An antibody Fv against nitrogen regulatory protein PII

The antibody covered a largely helical patch of Saprospira nitrogen regulatory protein PII, where exposed hydrophobic side chains led on to an acidic helix end and a loop. All structures and binding changes described here came from computation, and none was measured.

Target sequence: MNIVKSVKIEVILESIQVERFIEMLEEAGAHGYTLFGNISGKGQNGMLDHNCRAKIFANSYLFTICSEEVAQNILPQIALFLEDCSGSCFTSEVNHLKL

Starting Fv: VH: QVQLQQSGAELVKPGASVKLSCKASGYTLTSRRIYWVKQRPGQGLEWIGEINHEDGDTNFNEKFKSKATLTVDKSSSTAYMQLSSLTSEDSAVYYCTRLSMSGYWGQGTLVTVSA VL: DIQMTQSPASLSVSVGETVTITCRASENIENYIAWYQQKQGKSPQLLVYAASVLADGVPSRFSGSGSGTQYSLKINSLQSEDFGSYYCQHYLNKNLTFGGGTKLEIK

Backbone model:
Amino acid sequence: MNIVKSVKIEVILESIQVERFIEMLEEAGAHGYTLFGNISGKGQNGMLDHNCRAKIFANSYLFTICSEEVAQNILPQIALFLEDCSGSCFTSEVNHLKL
Amino acid sequence: QVQLQQSGAELVKPGASVKLSCKASGYTLTSRRIYWVKQRPGQGLEWIGEINHEDGDTNFNEKFKSKATLTVDKSSSTAYMQLSSLTSEDSAVYYCTRLSMSGYWGQGTLVTVSA
Amino acid sequence: DIQMTQSPASLSVSVGETVTITCRASENIENYIAWYQQKQGKSPQLLVYAASVLADGVPSRFSGSGSGTQYSLKINSLQSEDFGSYYCQHYLNKNLTFGGGTKLEIK
Repeated sequence: MNIVKSVKIEVILESIQVERFIEMLEEAGAHGYTLFGNISGKGQNGMLDHNCRAKIFANSYLFTICSEEVAQNILPQIALFLEDCSGSCFTSEVNHLKL
Repeated sequence: QVQLQQSGAELVKPGASVKLSCKASGYTLTSRRIYWVKQRPGQGLEWIGEINHEDGDTNFNEKFKSKATLTVDKSSSTAYMQLSSLTSEDSAVYYCTRLSMSGYWGQGTLVTVSA
Repeated sequence: DIQMTQSPASLSVSVGETVTITCRASENIENYIAWYQQKQGKSPQLLVYAASVLADGVPSRFSGSGSGTQYSLKINSLQSEDFGSYYCQHYLNKNLTFGGGTKLEIK
């Protein structure tokens, strides 16, 4: 059993952008993600509501856990992706219990 | 479909001020920083500053903090840069741009400072 | 502020040759680097971002590479439309800086 230093990358973005975002992650070397669709919350641009009937206005939350090397490949792409659309990205160092 | 249209060339005297515009058109996205870049004749690119279209928040290259003032008019999707106390060193092409995967740049505005 | 040192300042090359332009950052920029092409009298155009990702519509003869403080732009099999100036630019933080540029001339 190993504890491996890893990077957790968390992203909040418009649900309509999720497919394109996941394609970018996978091409950059991420091997998995966890997606929570149609979330609610409040940010600088006002309140976002998961009850929106037109899902093109809803937000999603996604995270991936990857190595530092993969994070270095992905993060500069995420930075520019989120300049093109609304969203936030957060990173943290985590200890990944690999079984 | 996204375009940045800049105002026309300016010929101005030393000591004056000039106000340049950058109008965004096409499908409008969201938390939108407009970046301003200077290029003197035959010289490289130099970052001036940026402004957030939504809330007017700004960030400047320290070199330009006293030279440039950035503002935005949300209703017309237009960003402005005012350059003050002009000297011959301010003669340049000025670009507006969005830092993005698509790389949108305005066409540039030539400012010529001549006595 | 992070300084970007770009070399060479100019090159005279022939169509069909391979060109490499380098950019050194004064500190680790973690692949937060873009490359631009500027043709005479035109606005800059994005070629590469995130060190190695080609922007849409950019021919595959362009490639970016590097890590840490050392980055390169490579142009394989140069075409006549590739002449102009090239700039690297970091975007690690809000205090953006450009490299000094490389002028690529036909010979």

Residues were numbered sequentially along each chain, not by an antibody convention. Initially, the light chain lay along target Gln72 to Leu80, while heavy-chain CDR-H3 met target Leu80 and Phe81. Each candidate was compared with the parent, the best design up to that point.

Heavy-chain S31A + light-chain E30N was predicted to strengthen binding and became the parent. Heavy-chain Ala31 came within reach of target Ser86, and light-chain position 30 still only brushed target Gln72 and Pro76. Heavy-chain Tyr35 gained a hydrogen bond to target Glu83, while light-chain Asn31 lost one to the target Gln72 backbone. These shifts offered no clear explanation.

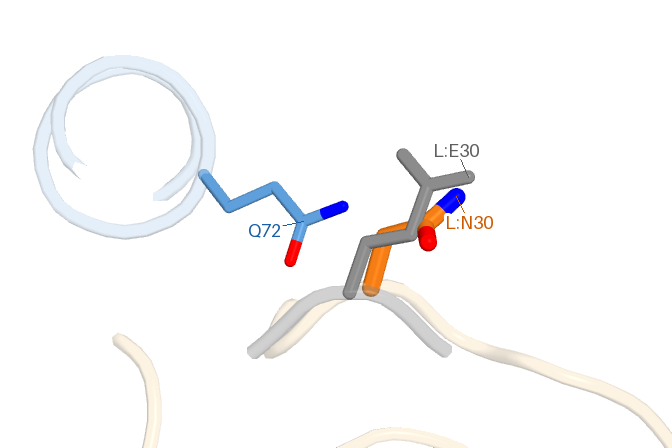
Light-chain E30N beside target Gln72, with the old side chain gray, the new one orange and the target blue. Throughout, dashed lines are the polar contacts of just the one model drawn; only those that persist from model to model count as bonds in the text.

With heavy-chain R33H + S100N and light-chain Y32F, predicted affinity increased, and all three were kept. In CDR-H1, His33 replaced a salt bridge to target Glu83 with hydrogen bonds and packing. In CDR-H3, Asn100 hydrogen-bonded to target Asp84, which serine had only grazed. Light-chain Phe32 preserved the packing against target Leu75, Pro76 and Ala79. Neutral donors apparently suited the acidic pair, and heavy-chain Arg32 also gained backbone bonds there.

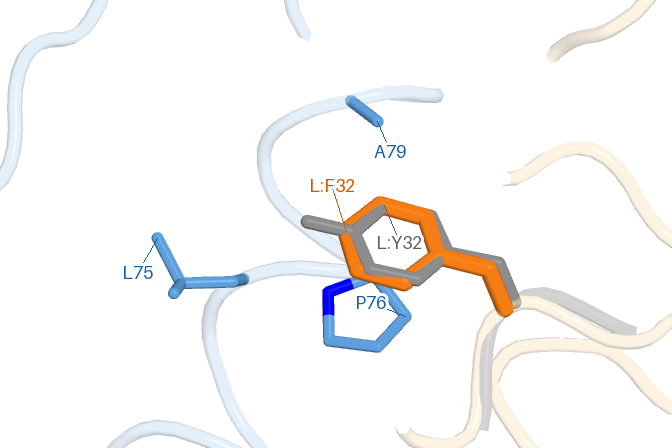
Light-chain Y32F with target Leu75, Pro76 and Ala79.

Heavy-chain D55Q + N100L and light-chain Y91D were computed to be strongly unfavorable. No reliable pose emerged. In the parent, light-chain Tyr91 packed against target Pro76 and Leu80 and hydrogen-bonded to the Pro76 backbone. Aspartate probably suited that hydrophobic site poorly, and leucine could not reproduce the heavy-chain Asn100 bond to target Asp84.

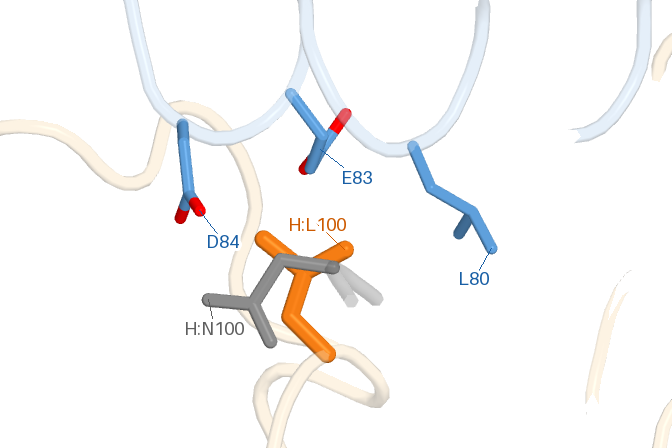
Heavy-chain N100L with target Leu80, Glu83 and Asp84.

Heavy-chain E54P + R98T + L99Y was predicted to bind far worse. Tyr99 still rested on target Leu80, but Pro54 lost the hydrogen bonds to target Asn45 and Ser86, and Thr98 gave up a salt bridge to target Asp84. Heavy-chain Arg32 and His33 also lost bonds, suggesting wider disruption around the helix end.

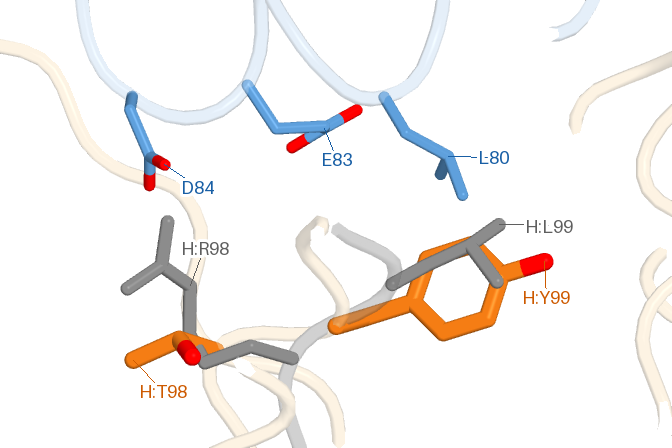
Heavy-chain L99Y and R98T with target Leu80, Glu83 and Asp84.

For heavy-chain R32D + Y35E + E54S, predicted affinity decreased sharply, and the Fv could not be placed with confidence. Arg32 had hydrogen-bonded to the backbone of target Leu82, Cys85 and Gly87. Aspartate could not donate such bonds, and the new carboxylates at heavy-chain positions 32 and 35 may have repelled target Glu83.

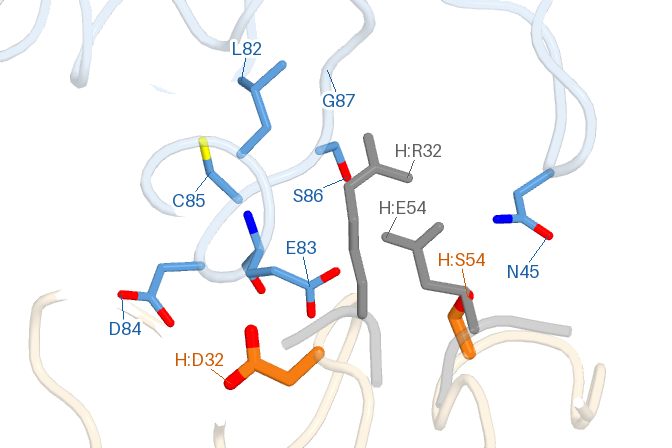
Heavy-chain R32D and E54S, laid onto the parent's pose, with target Asn45 and Leu82 through Gly87.

Light-chain N30A + F32G was predicted to weaken binding. Position 30 remained peripheral, but glycine only brushed target Pro76, where the ring had covered Leu75, Pro76 and Ala79. That lost packing was the likelier cause. The light-chain Asn31 bond to target Gln72, which the parent had regained, also disappeared.

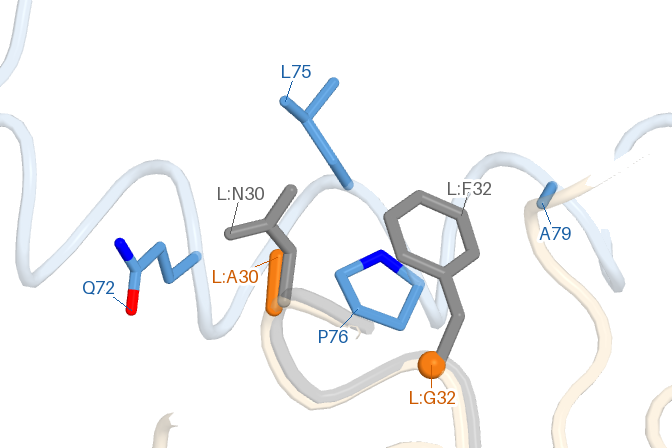
Light-chain F32G and N30A with target Gln72, Leu75, Pro76 and Ala79.

Light-chain V53I + Y91W was predicted to be very harmful. Ile53 packed against target Gln77 as valine had. Trp91 still covered target Pro76 and Leu80 but made no bond to the Pro76 backbone, hinting that aromatic bulk could not replace the tyrosine hydroxyl.

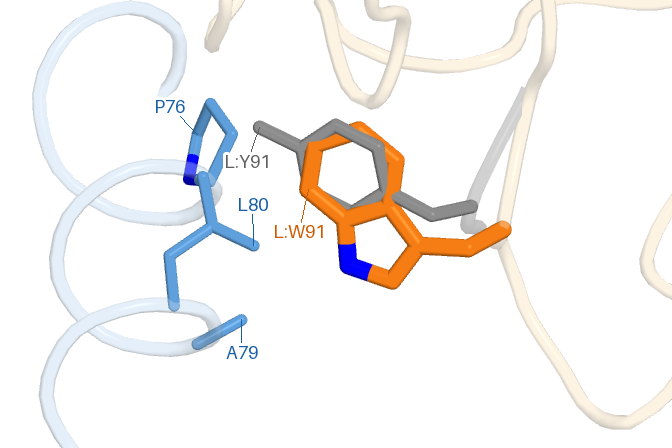
Light-chain Y91W with target Pro76, Ala79 and Leu80.

The candidate carrying heavy-chain D55E + N100Q and light-chain Y91N was predicted to bind much worse, with no dependable pose. Heavy-chain Asp55 had only skimmed target Gln44, so the other substitutions were more suspect. Glutamine may have been too long beside target Asp84, and asparagine lacked the ring that had covered target Pro76 and Leu80.

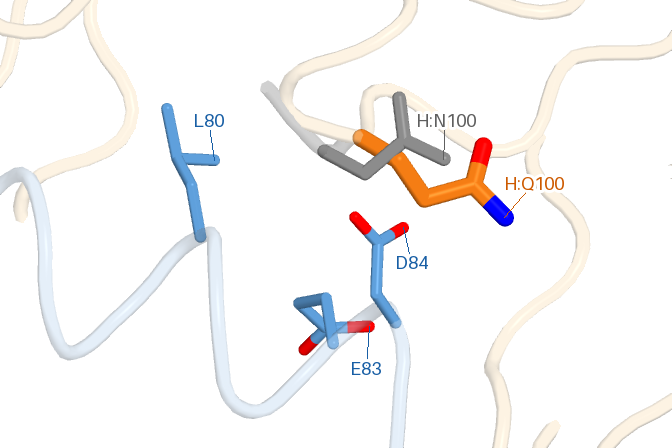
Heavy-chain N100Q with target Leu80, Glu83 and Asp84.

Heavy-chain H33Y + L99M left predicted affinity about the same, and the parent stayed. Tyr33 lost histidine's hydrogen bonds to target Glu83, but Met99 moved from target Leu80 onto Glu83 and heavy-chain Tyr35 bonded to it, perhaps compensating. Heavy-chain Glu54 released target Asn45 and Ser86 without evident cost.

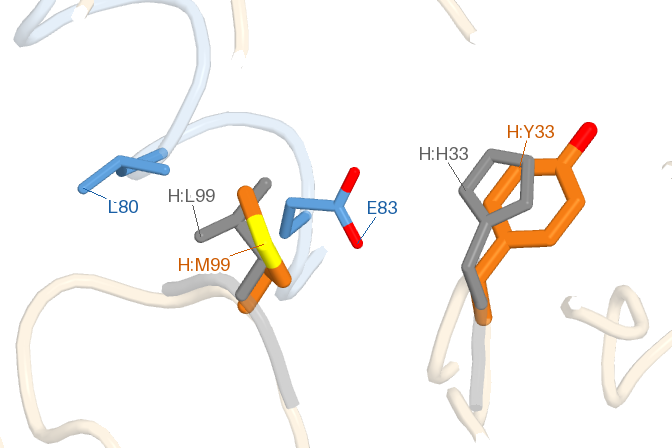
Heavy-chain L99M and H33Y with target Leu80 and Glu83.

Heavy-chain E54R + N100S and light-chain A50I were computed to be highly unfavorable, leaving the pose uncertain. The substitutions reversed a charge beside target Asn45 and Ser86, removed the amide that bonded to target Asp84, and added bulk where alanine had lain against target Pro76. Any of these could have contributed.

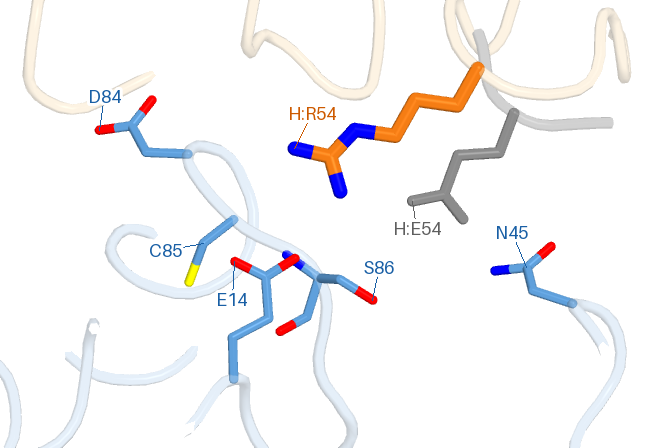
Heavy-chain E54R with target Glu14, Asn45, Asp84, Cys85 and Ser86.

Heavy-chain R32K and light-chain F32M + Y49M were predicted to weaken binding greatly. Lysine kept the backbone bonds to target Leu82 and Gly87, though not Cys85. Light-chain Met32 lost target Leu75 and Ala79, and framework Met49 kept target Leu80 but lost Gln77. Flexible side chains seemed to cover this helix less fully than rings.

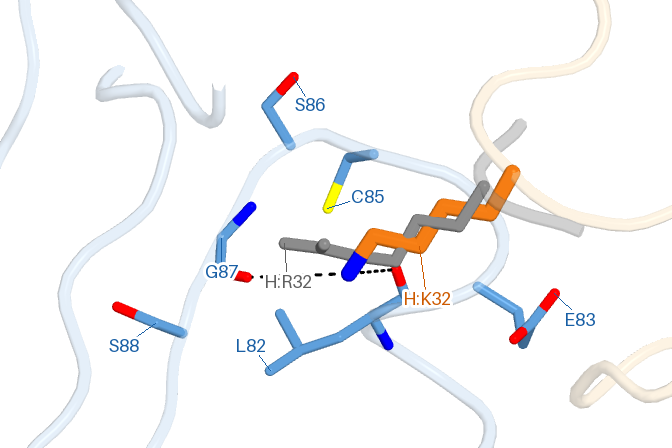
Heavy-chain R32K with target Leu82, Glu83 and Cys85 through Ser88.

With heavy-chain H33Y and light-chain F32M, predicted affinity decreased. Tyr33 again made only glancing contact with target Glu83, and Met32 reached target Pro76 and Ala79 but missed Leu75. Since H33Y had been tolerated alongside L99M, suspicion fell on the missing light-chain ring, although the comparison did not isolate it.

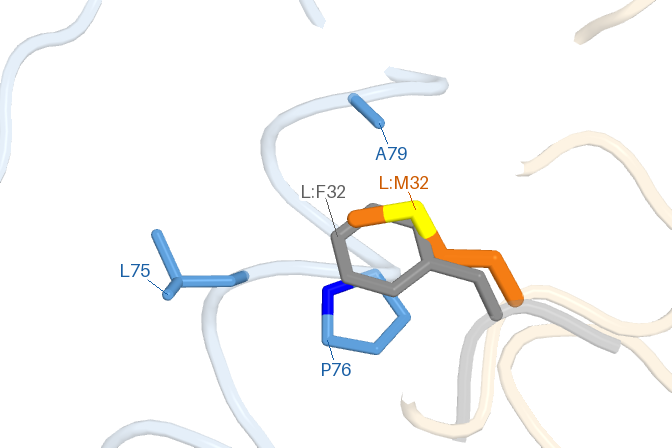
Light-chain F32M with target Leu75, Pro76 and Ala79.

Light-chain N30I + V53T was predicted to be harmless but no improvement, and was not kept. Ile30 packed against target Gln72, and Thr53 exchanged packing for a hydrogen bond to target Gln77, while heavy-chain Glu54 again lost its bonds. These positions appeared to accept either polar or nonpolar side chains.

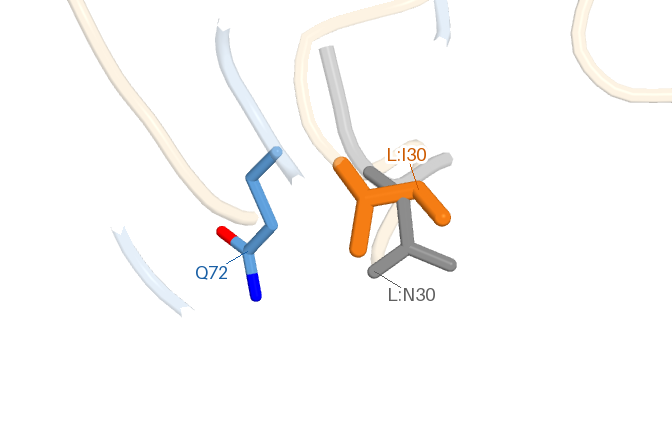
Light-chain N30I beside target Gln72.

Heavy-chain I34S + N52E was predicted to be helpful and became the parent. Neither position contacted the target steadily, before or after. Heavy-chain Arg32 and Asn100 engaged target Glu83 more closely, while other contacts faded, including the heavy-chain Arg98 salt bridge to target Asp84. The effect was presumably indirect, perhaps through loop shape.

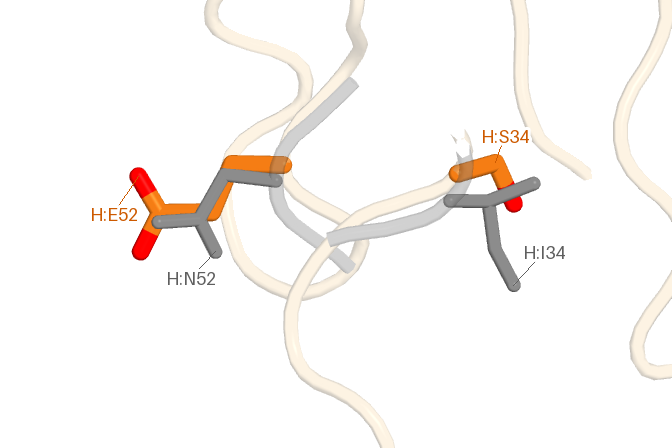
Heavy-chain I34S and N52E, with no target residue close enough to be drawn.

Light-chain N31S + Y91S was predicted to bind far worse. Ser31 no longer bonded to the target Gln72 backbone, Ser91 lost steady contact altogether, and heavy-chain Leu99 came away from target Leu80. Serine was probably too small to fill the tyrosine's place between the antibody and the helix.

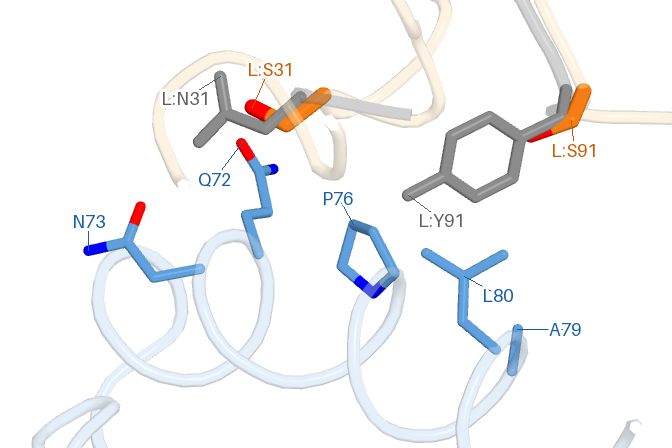
Light-chain N31S and Y91S with target Gln72, Asn73, Pro76, Ala79 and Leu80.

Heavy-chain R32K + N100T was computed to be about neutral and was not adopted. Lysine reproduced arginine's contacts this time, suggesting that its earlier poor showing reflected the accompanying substitutions or the different parent. Thr100 packed against target Glu83 and Asp84 without hydrogen-bonding, while heavy-chain Thr30 and Ala31 gained bonds to Asp84 that may have compensated.

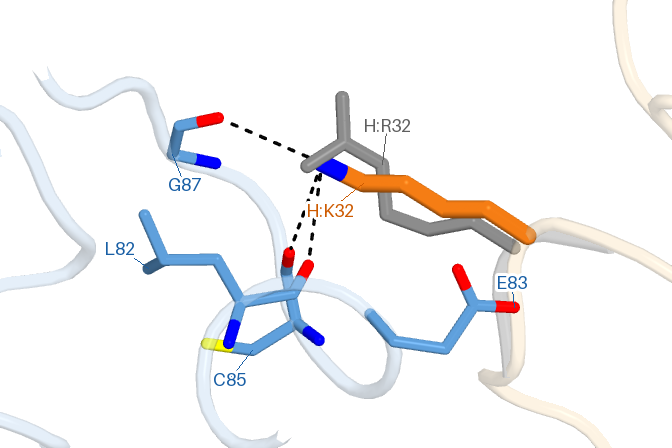
Heavy-chain R32K with target Leu82, Glu83, Cys85 and Gly87.

The best design therefore carried heavy-chain S31A + R33H + I34S + N52E + S100N and light-chain E30N + Y32F. It was predicted to bind far better than the starting Fv, with a confidently modelled interface.

Final Fv: VH: QVQLQQSGAELVKPGASVKLSCKASGYTLTARHSYWVKQRPGQGLEWIGEIEHEDGDTNFNEKFKSKATLTVDKSSSTAYMQLSSLTSEDSAVYYCTRLNMSGYWGQGTLVTVSA VL: DIQMTQSPASLSVSVGETVTITCRASENINNFIAWYQQKQGKSPQLLVYAASVLADGVPSRFSGSGSGTQYSLKINSLQSEDFGSYYCQHYLNKNLTFGGGTKLEIK

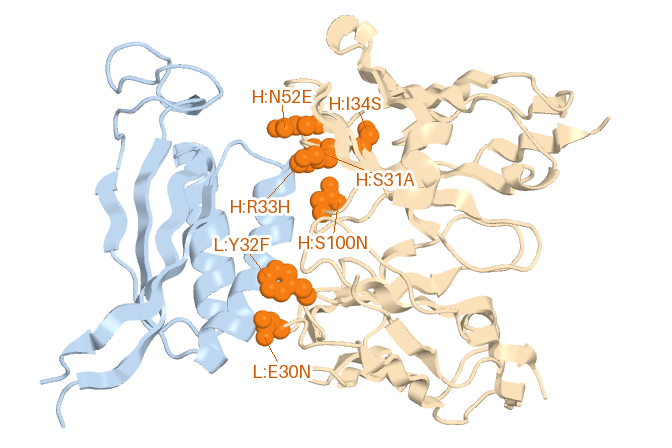
The final complex, with the target pale blue, the Fv pale orange and side chains differing from the start as orange spheres.

The predictions favored close hydrophobic cover of the target helix from Leu75 to Phe81, supplied by aromatic rings at light-chain positions 32, 49 and 91 and by heavy-chain Leu99 and Met101. Every candidate that replaced light-chain Tyr91 had much lower predicted affinity, although that substitution was never tested alone. Light-chain Asn31 added a bond to the target Gln72 backbone.

At the acidic end, the predictions favored a long cationic donor at heavy-chain position 32 for the target backbone, with compact polar residues such as heavy-chain His33 and Asn100 against target Glu83 and Asp84. Light-chain positions 30 and 53 allowed more freedom. The changes to avoid, judging from these combinations, were removing the light-chain rings, placing acids at heavy-chain positions 32 and 35, lengthening heavy-chain residue 100, and possibly replacing heavy-chain Glu54, even though its hydrogen bonds appeared dispensable.